Student: How does an antibody cover a patch of leucines and valines when lysines, glutamates and exposed backbone lie all around it? That is the problem posed by this site on a bacterial RidA family protein.

The target sequence is: MPRTTLRPKSLDFQPRPTYPYSPGTRGGGMIFTAGQVAWDETGEVTGIGDVAAQTRQTLKNVVAVLCEGGASVDDVIKCTVYLADIRDFKAMNAEFAKLFPTDPPARTTIQAKLAEPTMLVEIEAVAWVGS

The starting Fv is: VH: QVQLVQSGAEVKKPGSSVKVSCKASGGIFSHHAIHWVRQAPGQGLEWMGGILSVFDTTDYNQRFKGRVTITADESTSTAYMELSSLRSEDTAVYYCARENGFLSPDRYLAYWGQGTLVTVSS VL: DIVMTQTPLSLSVTPGQPASISCRSSQSLLKGYDGNSLHWYLQKPGQSPQLLIYFASNRASGVPDRFSGSGSGTDFTLKISRVEAEDVGVYYCMQFLEYPLTFGQGTKLEIK

Predicted starting complex, target first:
């Protein structure tokens, strides 16, 4: 089955094909999101200096991709969290727990330099929607 | 079981504000969007806006041009809608409504409060 | 904004007879894997709206099977196979494809 591009309206803020990636893809019953950061629907990074606010916006963007592919948060099997500063783990984790209060997906959390200095958190997800 | 209970009827003068509450029970409050819909006498339904607390997200119908403020208090499981600069055409029944599920592509207004009559009279 | 147009705006039906209400949207309500984001509500006299049909054709819990929905894209129909006295009220279609959420004008159903 060929790959299907997932591009929710809230993440379609830049012309294709300027950037060589999709916000997400679906294939073979799997959904992969690209790494999402705290950009709003205009493409501006929000919540400057506020990792909790950025985590909320980032997770909102992840969910938008999942919904575009026909998945809910309950279909998520794996998340990977990239923090600009690992000392922000507790603040990020508090927001993450609100989205996954019970039976959370598998998760990796690491420190990494992100694409721009205003980006405090990046999150990608994998979901299963197969039968 | 899901239940939405709204505050009582109000009579207001033009130019003032009204704040209607909607206490939701059933499920995790922050996981379900709460919307506000009004109905003027003898008229249809008009969406005003909504809030999803888990992401601290609010959305408003631009028709109200910043006169509407929607907030929530997770500790009391209560959403609020405040409409300012009231006019006589704001006389209506104001409903809160909750979406069916948590952050799913299957979105619709599944549960409705009993409605709150707001009368604006000079 | 997506404009929702209902016809007829008023309907008077003899008990036991069928009724049909049309709803047309100004743009397609089909959304990928989710189906048609079109929902039907009934507001009985003096009551809050209640959900009848979600995603064009799925009956909500407790809704009698004499109610059915059909259609896709821009054209949708609610049918009542045999109208009963308890079915009186105003019927609304609503789209949840995009904000602002919009409703049809309503169809008032009365018994002759």
């Amino acid at each position: 089955m060929p790959r299907t591009t997932l591009r929710p309206k809230s993440l379609d803020f830049q012309p294709r094909p300027t950037y060589p990636y999709s916000p997400g893809t679906r294939g073979g019953g799997m959904i992969f999101t690209a790494g999402q950061v705290a950009w709003d629907e205009t493409g501006e990074v929000t919540g400057i200096g506020d990792v909790a606010a950025q985590t909320r916006q980032t997770l909102k963007n992840v969910v938008a991709v999942l919904c575009e592919g026909g998945a809910s948060v309950d279909d998520v099997i794996k998340c990977t969290v990239y923090l600009a500063d690992i000392r922000d783990f507790k603040a990020m984790n508090a927001e993450f727990a609100k989205l996954f209060p019970t039976d959370p997906p598998a998760r990796t959390t690491i420190q990494a330099k992100l694409a721009e200095p205003t980006m405090l958190v990046e999150i990608e997800a994998v979901a299963w929607v197969g039968s | 079981q899901v239940q939405l209970v709204q505050s009582g009827a109000e009579v207001k003068k033009p130019g003032s504000s009204v704040k209607v509450s909607c206490k939701a029970s059933g499920g995790i409050f922050s996981h379900h969007a709460i919307h506000w819909v009004r109905q003027a006498p003898g008229q249809g339904l008009e969406w005003m806006g909504g809030i999803l607390s888990v992401f601290d997200t609010t959305d408003y119908n631009q028709r109200f041009k910043g006169r509407v403020t929607i907030t929530a208090d997770e500790s009391t499981s209560t959403a609020y809608m405040e409409l300012s600069s009231l006019r006589s055409e704001d006389t209506a029944v104001y409903y809160c409504a909750r979406e069916n599920g948590f952050l799913s592509p299957d979105r619709y207004l599944a549960y409705w409060g009993q409605g709150t009559l707001v009368t604006v009279s000079s | 904004d997506i404009v929702m147009t209902q016809t007829p705006l008023s309907l008077s039906v003899t008990p036991g007879q069928p009724a049909s209400i049309s709803c047309r949207s100004s743009q397609s309500l089909l959304k990928g894997y989710d189906g048609n984001s079109l929902h039907w509500y009934l507001q009985k006299p003096g009551q809050s709206p209640q959900l009848l049909i979600y995603f064009a054709s799925n009956r909500a819990s407790g809704v009698p099977d004499r109610f059915s929905g059909s259609g896709s894209g821009t054209d949708f129909t609610l049918k009542i196979s045999r109208v009963e006295a308890e079915d009186v009220g105003v019927y609304y279609c609503m789209q949840f494809l995009e904000y602002p959420l919009t409703f049809g004008q309503g169809t008032k159903l009365e018994i002759k």

Tutor: It has to bury nonpolar surface while leaving polar groups a partner or access to water. All the structures and outcomes here are computed, and real binding may differ. H: and L: mark the antibody's heavy and light chains, target residues have no prefix, and numbering is sequential along each chain.

Student: The first round combines I to D at position H:28 with S to D at position H:104. Does that weaken or strengthen binding?

Tutor: It greatly weakens predicted binding. H:I28 in CDR-H1 rests against P101, while H:S104 in CDR-H3 grazes C67 and S72. The variant has no reliable pose. Stripping water from carboxylates beside these uncharged residues may be costly, but neither substitution can be singled out.

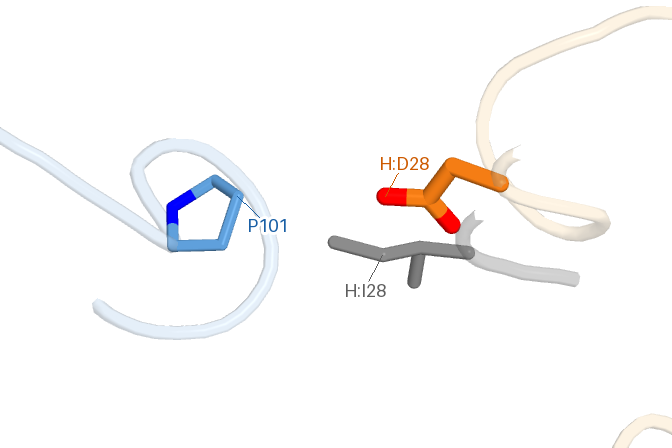
I to D at position H:28 beside P101, with the old side chain gray, the new one orange and target residues blue. Dashes in these pictures mark polar contacts in a single prediction; only those that persist from model to model count as bonds in the text.

Student: Is T to E at position H:57 bad news for binding?

Tutor: Yes, the prediction is worse. H:T57 in CDR-H2 only brushes K60. A glutamate might seem a natural partner for that lysine, but the complex is too uncertain to show a salt bridge or explain the loss.

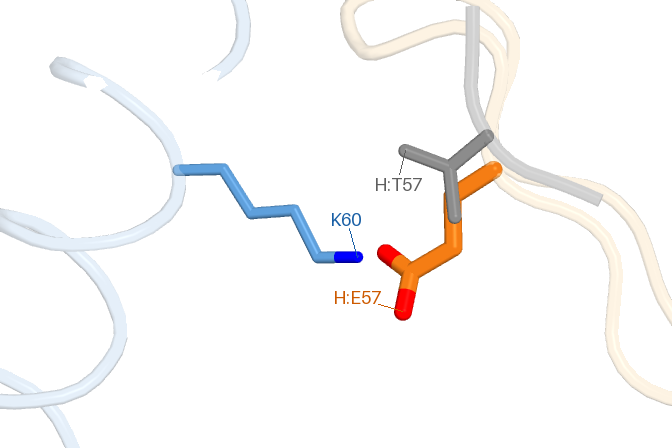
T to E at position H:57, near K60.

Student: Claim: S to I at position H:104 beats the running best. Agree or disagree?

Tutor: Disagree; it is expected to bind worse. The serine lies just within reach of C67 and S72. A branched, nonpolar replacement may fit the loop poorly, though there is no dependable structure to confirm that.

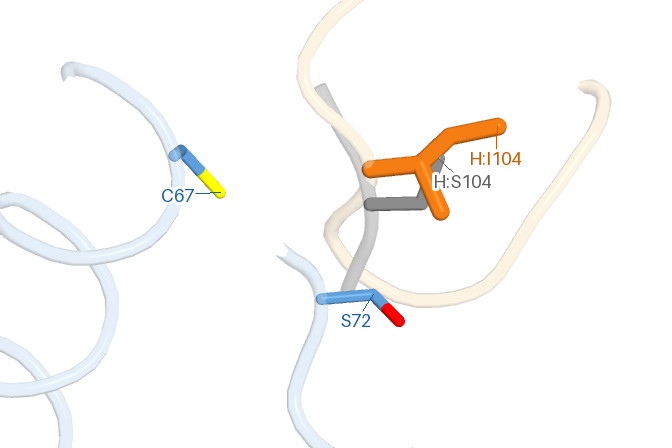
S to I at position H:104, near C67 and S72.

Student: Do V to M at position H:54 and F to W at position H:102 together weaken or strengthen binding?

Tutor: They weaken it in the model. H:V54 lies against K98, and H:F102 against V73 and L99. Both replacements are larger, so crowding is plausible, but their placement is uncertain and either could be responsible.

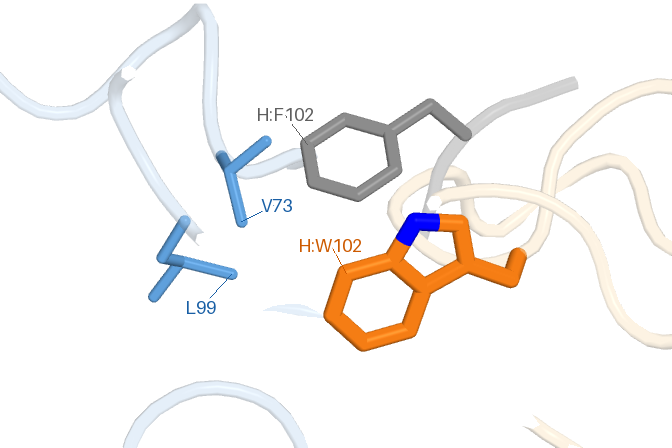
F to W at position H:102, laid onto the earlier design's pose, with V73 and L99.

Student: Is it bad news to pair P to F at position H:105 with D to W at position L:34?

Tutor: Yes, predicted binding falls. H:P105 nestles against C67, G70, A71 and S72, where a helix gives way to a loop, and L:D34 in CDR-L1 skims C67 and G70. Two aromatic side chains may overfill that corner, although no trustworthy pose emerges.

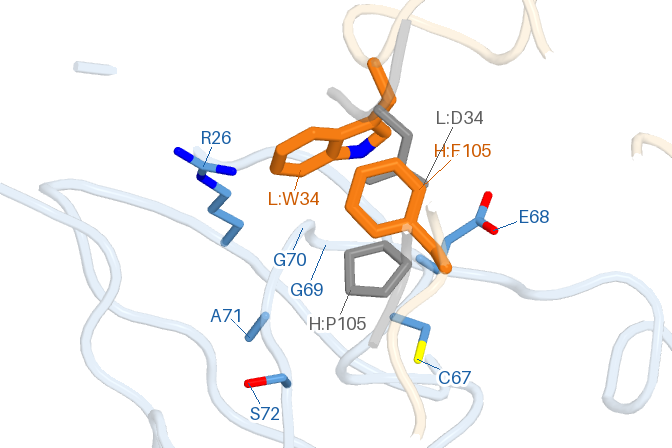
P to F at position H:105 and D to W at position L:34, with R26 and C67 through S72.

Student: Claim: T to W at position H:57 plus Y to R at position L:33 makes a better binder. Agree?

Tutor: Disagree; it is predicted to be worse. H:T57 scarcely reaches K60, while L:Y33 leans on R26 and G69. Arginine might repel R26, or tryptophan might be too bulky. With the variant's pose unresolved, both remain guesses.

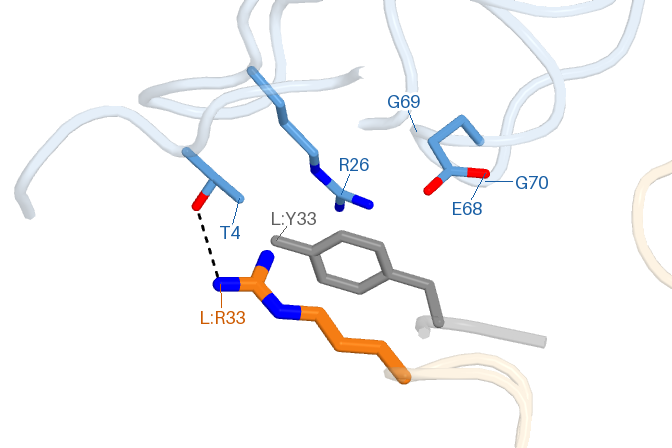
Y to R at position L:33, with T4, R26, E68, G69 and G70.

Student: Does H to V at position H:31 weaken or strengthen binding?

Tutor: It sharply weakens modelled binding. H:H31 hydrogen-bonds to the backbone of K98 and rests on P101. Valine's side chain cannot make that bond, a likely reason for the loss, though the variant cannot be placed confidently.

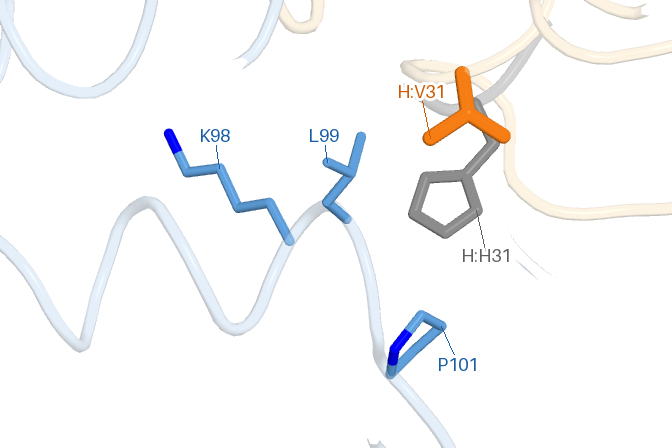
H to V at position H:31, with K98, L99 and P101.

Student: Is L to I at position H:103 bad news?

Tutor: No, the prediction improves, and this replaces the start as the running best. Isoleucine keeps leucine's contacts with V63 and V73 and adds a backbone-to-backbone hydrogen bond with V73. L:Y33 also gains a hydrogen bond to T4. Moving the side chain's branch point may subtly reseat the antibody.

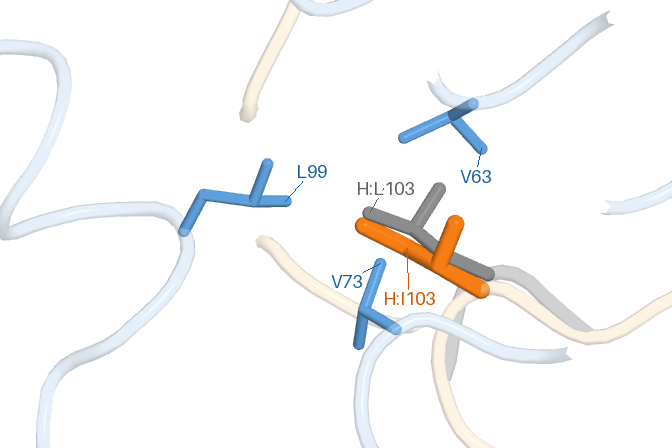
L to I at position H:103, with V63, V73 and L99.

Student: Claim: I to L at position H:103 with Y to I at position L:33 improves on that. Agree or disagree?

Tutor: Disagree; computed binding is worse. H:L103 touches V73 and L99 but loses V63 and the backbone bond. L:I33 keeps only G69, giving up the ring's contact with R26 and the bond to T4. Since this round also undoes the previous gain, the cost of removing tyrosine is unclear.

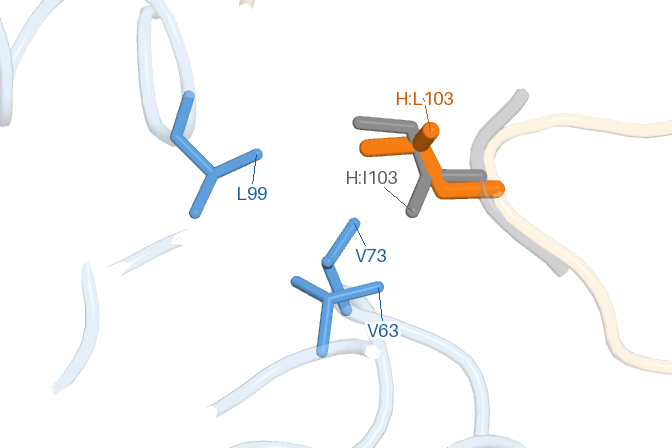
I to L at position H:103, with V63, V73 and L99.

Student: Does V to I at position H:54 weaken or strengthen binding?

Tutor: Neither; the prediction is about steady, so valine stays. Both side chains touch K98 and L99, and the extra carbon finds no new partner. H:I103 loses its backbone bond to V73, which suggests that bond is not decisive.

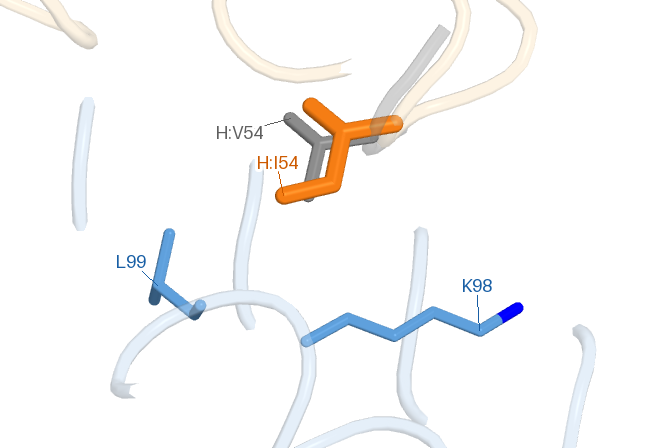
V to I at position H:54, beside K98 and L99.

Student: Is D to V at position L:34 bad news?

Tutor: No, it's good news for predicted binding, and it joins H:I103 in the running best. Aspartate grazes C67 and G70, and valine grazes only C67, so contacts don't explain the gain. Removing a charge without adding much bulk may make this edge easier to bury.

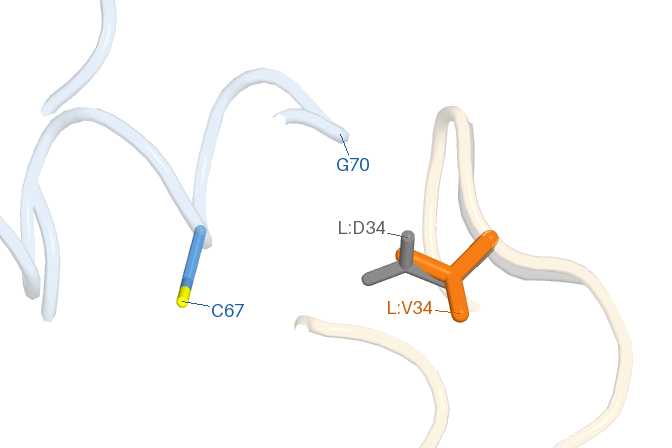
D to V at position L:34, near C67 and G70.

Student: Claim: I to D at position H:103 gives a better binder. Agree?

Tutor: Disagree; it binds worse in the model. Isoleucine here rests on V73. Aspartate hydrogen-bonds to that residue's backbone and touches C67 and S72, both of which H:P105 loses, while H:H31 gains L99. The new bond probably cannot repay the cost of putting a charge beside a nonpolar patch.

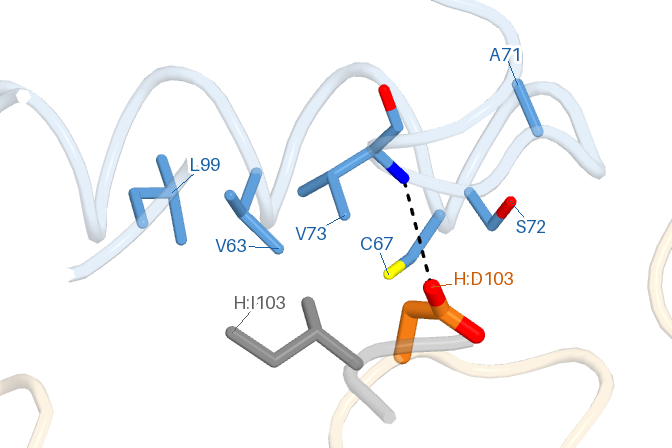
I to D at position H:103, with V63, C67, A71, S72, V73 and L99.

Student: Do P to H at position H:105 and Y to S at position L:33 weaken or strengthen binding?

Tutor: They are predicted to weaken it severely. Histidine touches G70 and bonds to its backbone, but abandons proline's contacts with C67, A71 and S72. Serine holds none of tyrosine's partners, T4, R26 and G69. Elsewhere, H:H31 gains L99, while H:T57 loses a hydrogen bond it makes to K60 in the running best. Lost packing is the likely cause, though the blame cannot be divided.

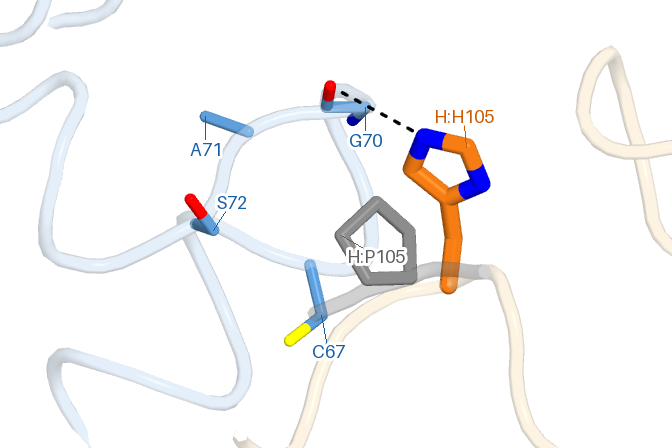
P to H at position H:105, with C67, G70, A71 and S72.

Student: Is I to L at position H:103, on its own, bad news?

Tutor: No, expected binding improves, and leucine is carried forward. Where isoleucine touches only V73, leucine spans V63, V73 and L99 and makes the backbone bond with V73. H:F55 also reaches R56. Fuller coverage of the patch may explain the gain. The earlier preference for isoleucine comes with L:D34 and this one with L:V34, so the order appears to depend on context.

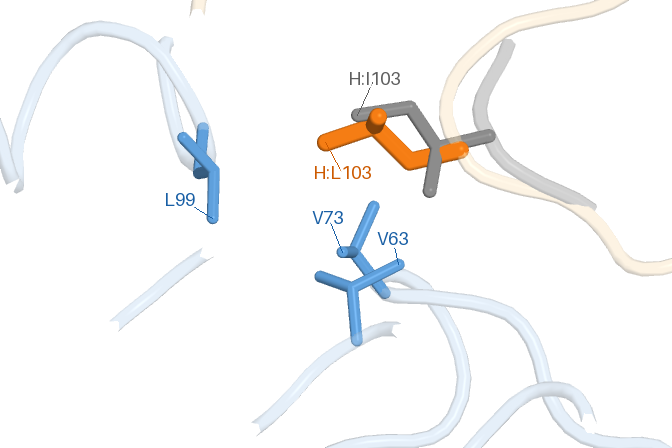
I to L at position H:103, among V63, V73 and L99.

Student: Claim: S to R at position H:104 with G to E at position L:32 beats the running best. Agree or disagree?

Tutor: Agree, it is predicted to bind better, and both substitutions stay. Arginine, like serine, only brushes C67 and S72. Glutamate just reaches E68, where glycine has no stable contact, and H:L103 loses its backbone bond. These contacts don't account for the improvement, and neither substitution can take the credit alone.

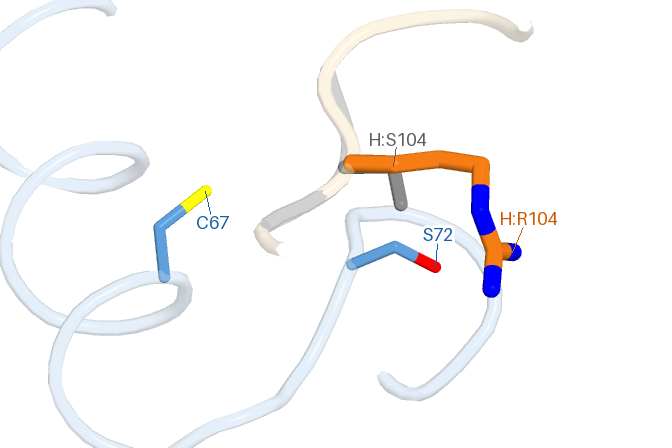
S to R at position H:104, near C67 and S72.

Student: Does F to M at position H:55 weaken or strengthen binding?

Tutor: It weakens computed binding, so phenylalanine stays. The ring covers R56, L59, K60, V63 and L99, all in helices, whereas methionine lets go of R56 and V63. A slim, flexible chain probably fills this broad surface less well.

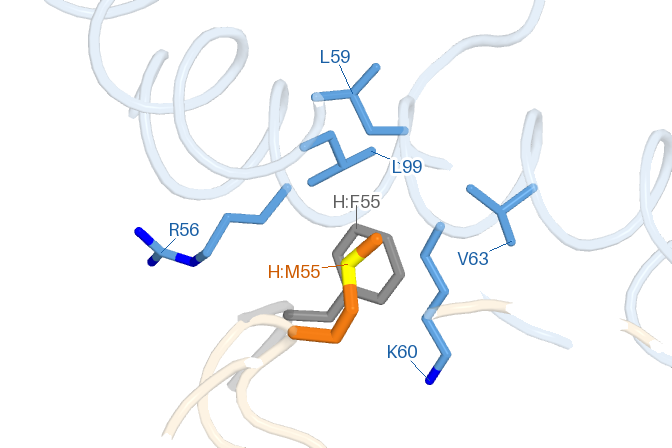
F to M at position H:55, with R56, L59, K60, V63 and L99.

Student: Which design ranks best overall?

Tutor: The one with S to R at position H:104, G to E at position L:32 and D to V at position L:34. It is predicted to bind far better than the start, with a confidently modelled interface.

Its sequence is: VH: QVQLVQSGAEVKKPGSSVKVSCKASGGIFSHHAIHWVRQAPGQGLEWMGGILSVFDTTDYNQRFKGRVTITADESTSTAYMELSSLRSEDTAVYYCARENGFLRPDRYLAYWGQGTLVTVSS VL: DIVMTQTPLSLSVTPGQPASISCRSSQSLLKEYVGNSLHWYLQKPGQSPQLLIYFASNRASGVPDRFSGSGSGTDFTLKISRVEAEDVGVYYCMQFLEYPLTFGQGTKLEIK

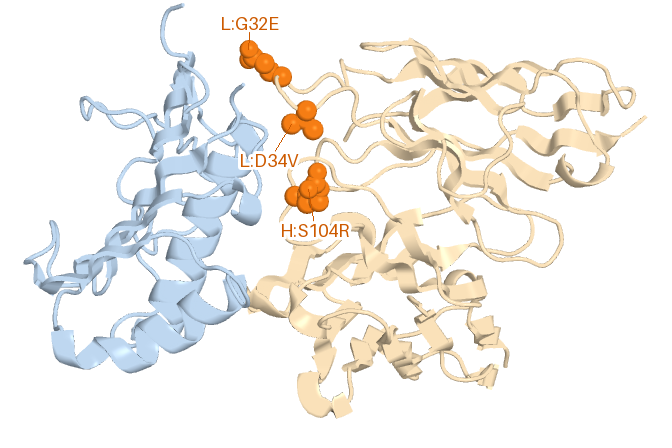
The final complex, with the target pale blue, the binder pale orange and side chains that differ from the start as orange spheres.

Student: So what does this target want from a binder?

Tutor: The predictions favor a nonpolar center: aromatic H:F55 across the helices, H:F102 on V73 and L99, leucine or isoleucine at H:103 depending on context, and compact H:P105 against C67 and the following loop. Around it, they favor rings that also hydrogen-bond, H:H31 to the K98 backbone and L:Y33 to T4, along with valine at L:34 and the pairing of H:R104 with L:E32. Salt bridges from L:K31 to E68 and L:E98 to K9 complete the modelled rim, though no round tests them directly.

They disfavor aspartate at H:103, valine at H:31, methionine at H:55, glutamate at H:57 and isoleucine at H:104. Pairs of substitutions that introduce tryptophan or replace H:P105 or L:Y33 also fare worse, as do aspartates together at H:28 and H:104. Overall, the predictions favor preserving nonpolar coverage over trading it for a new hydrogen bond.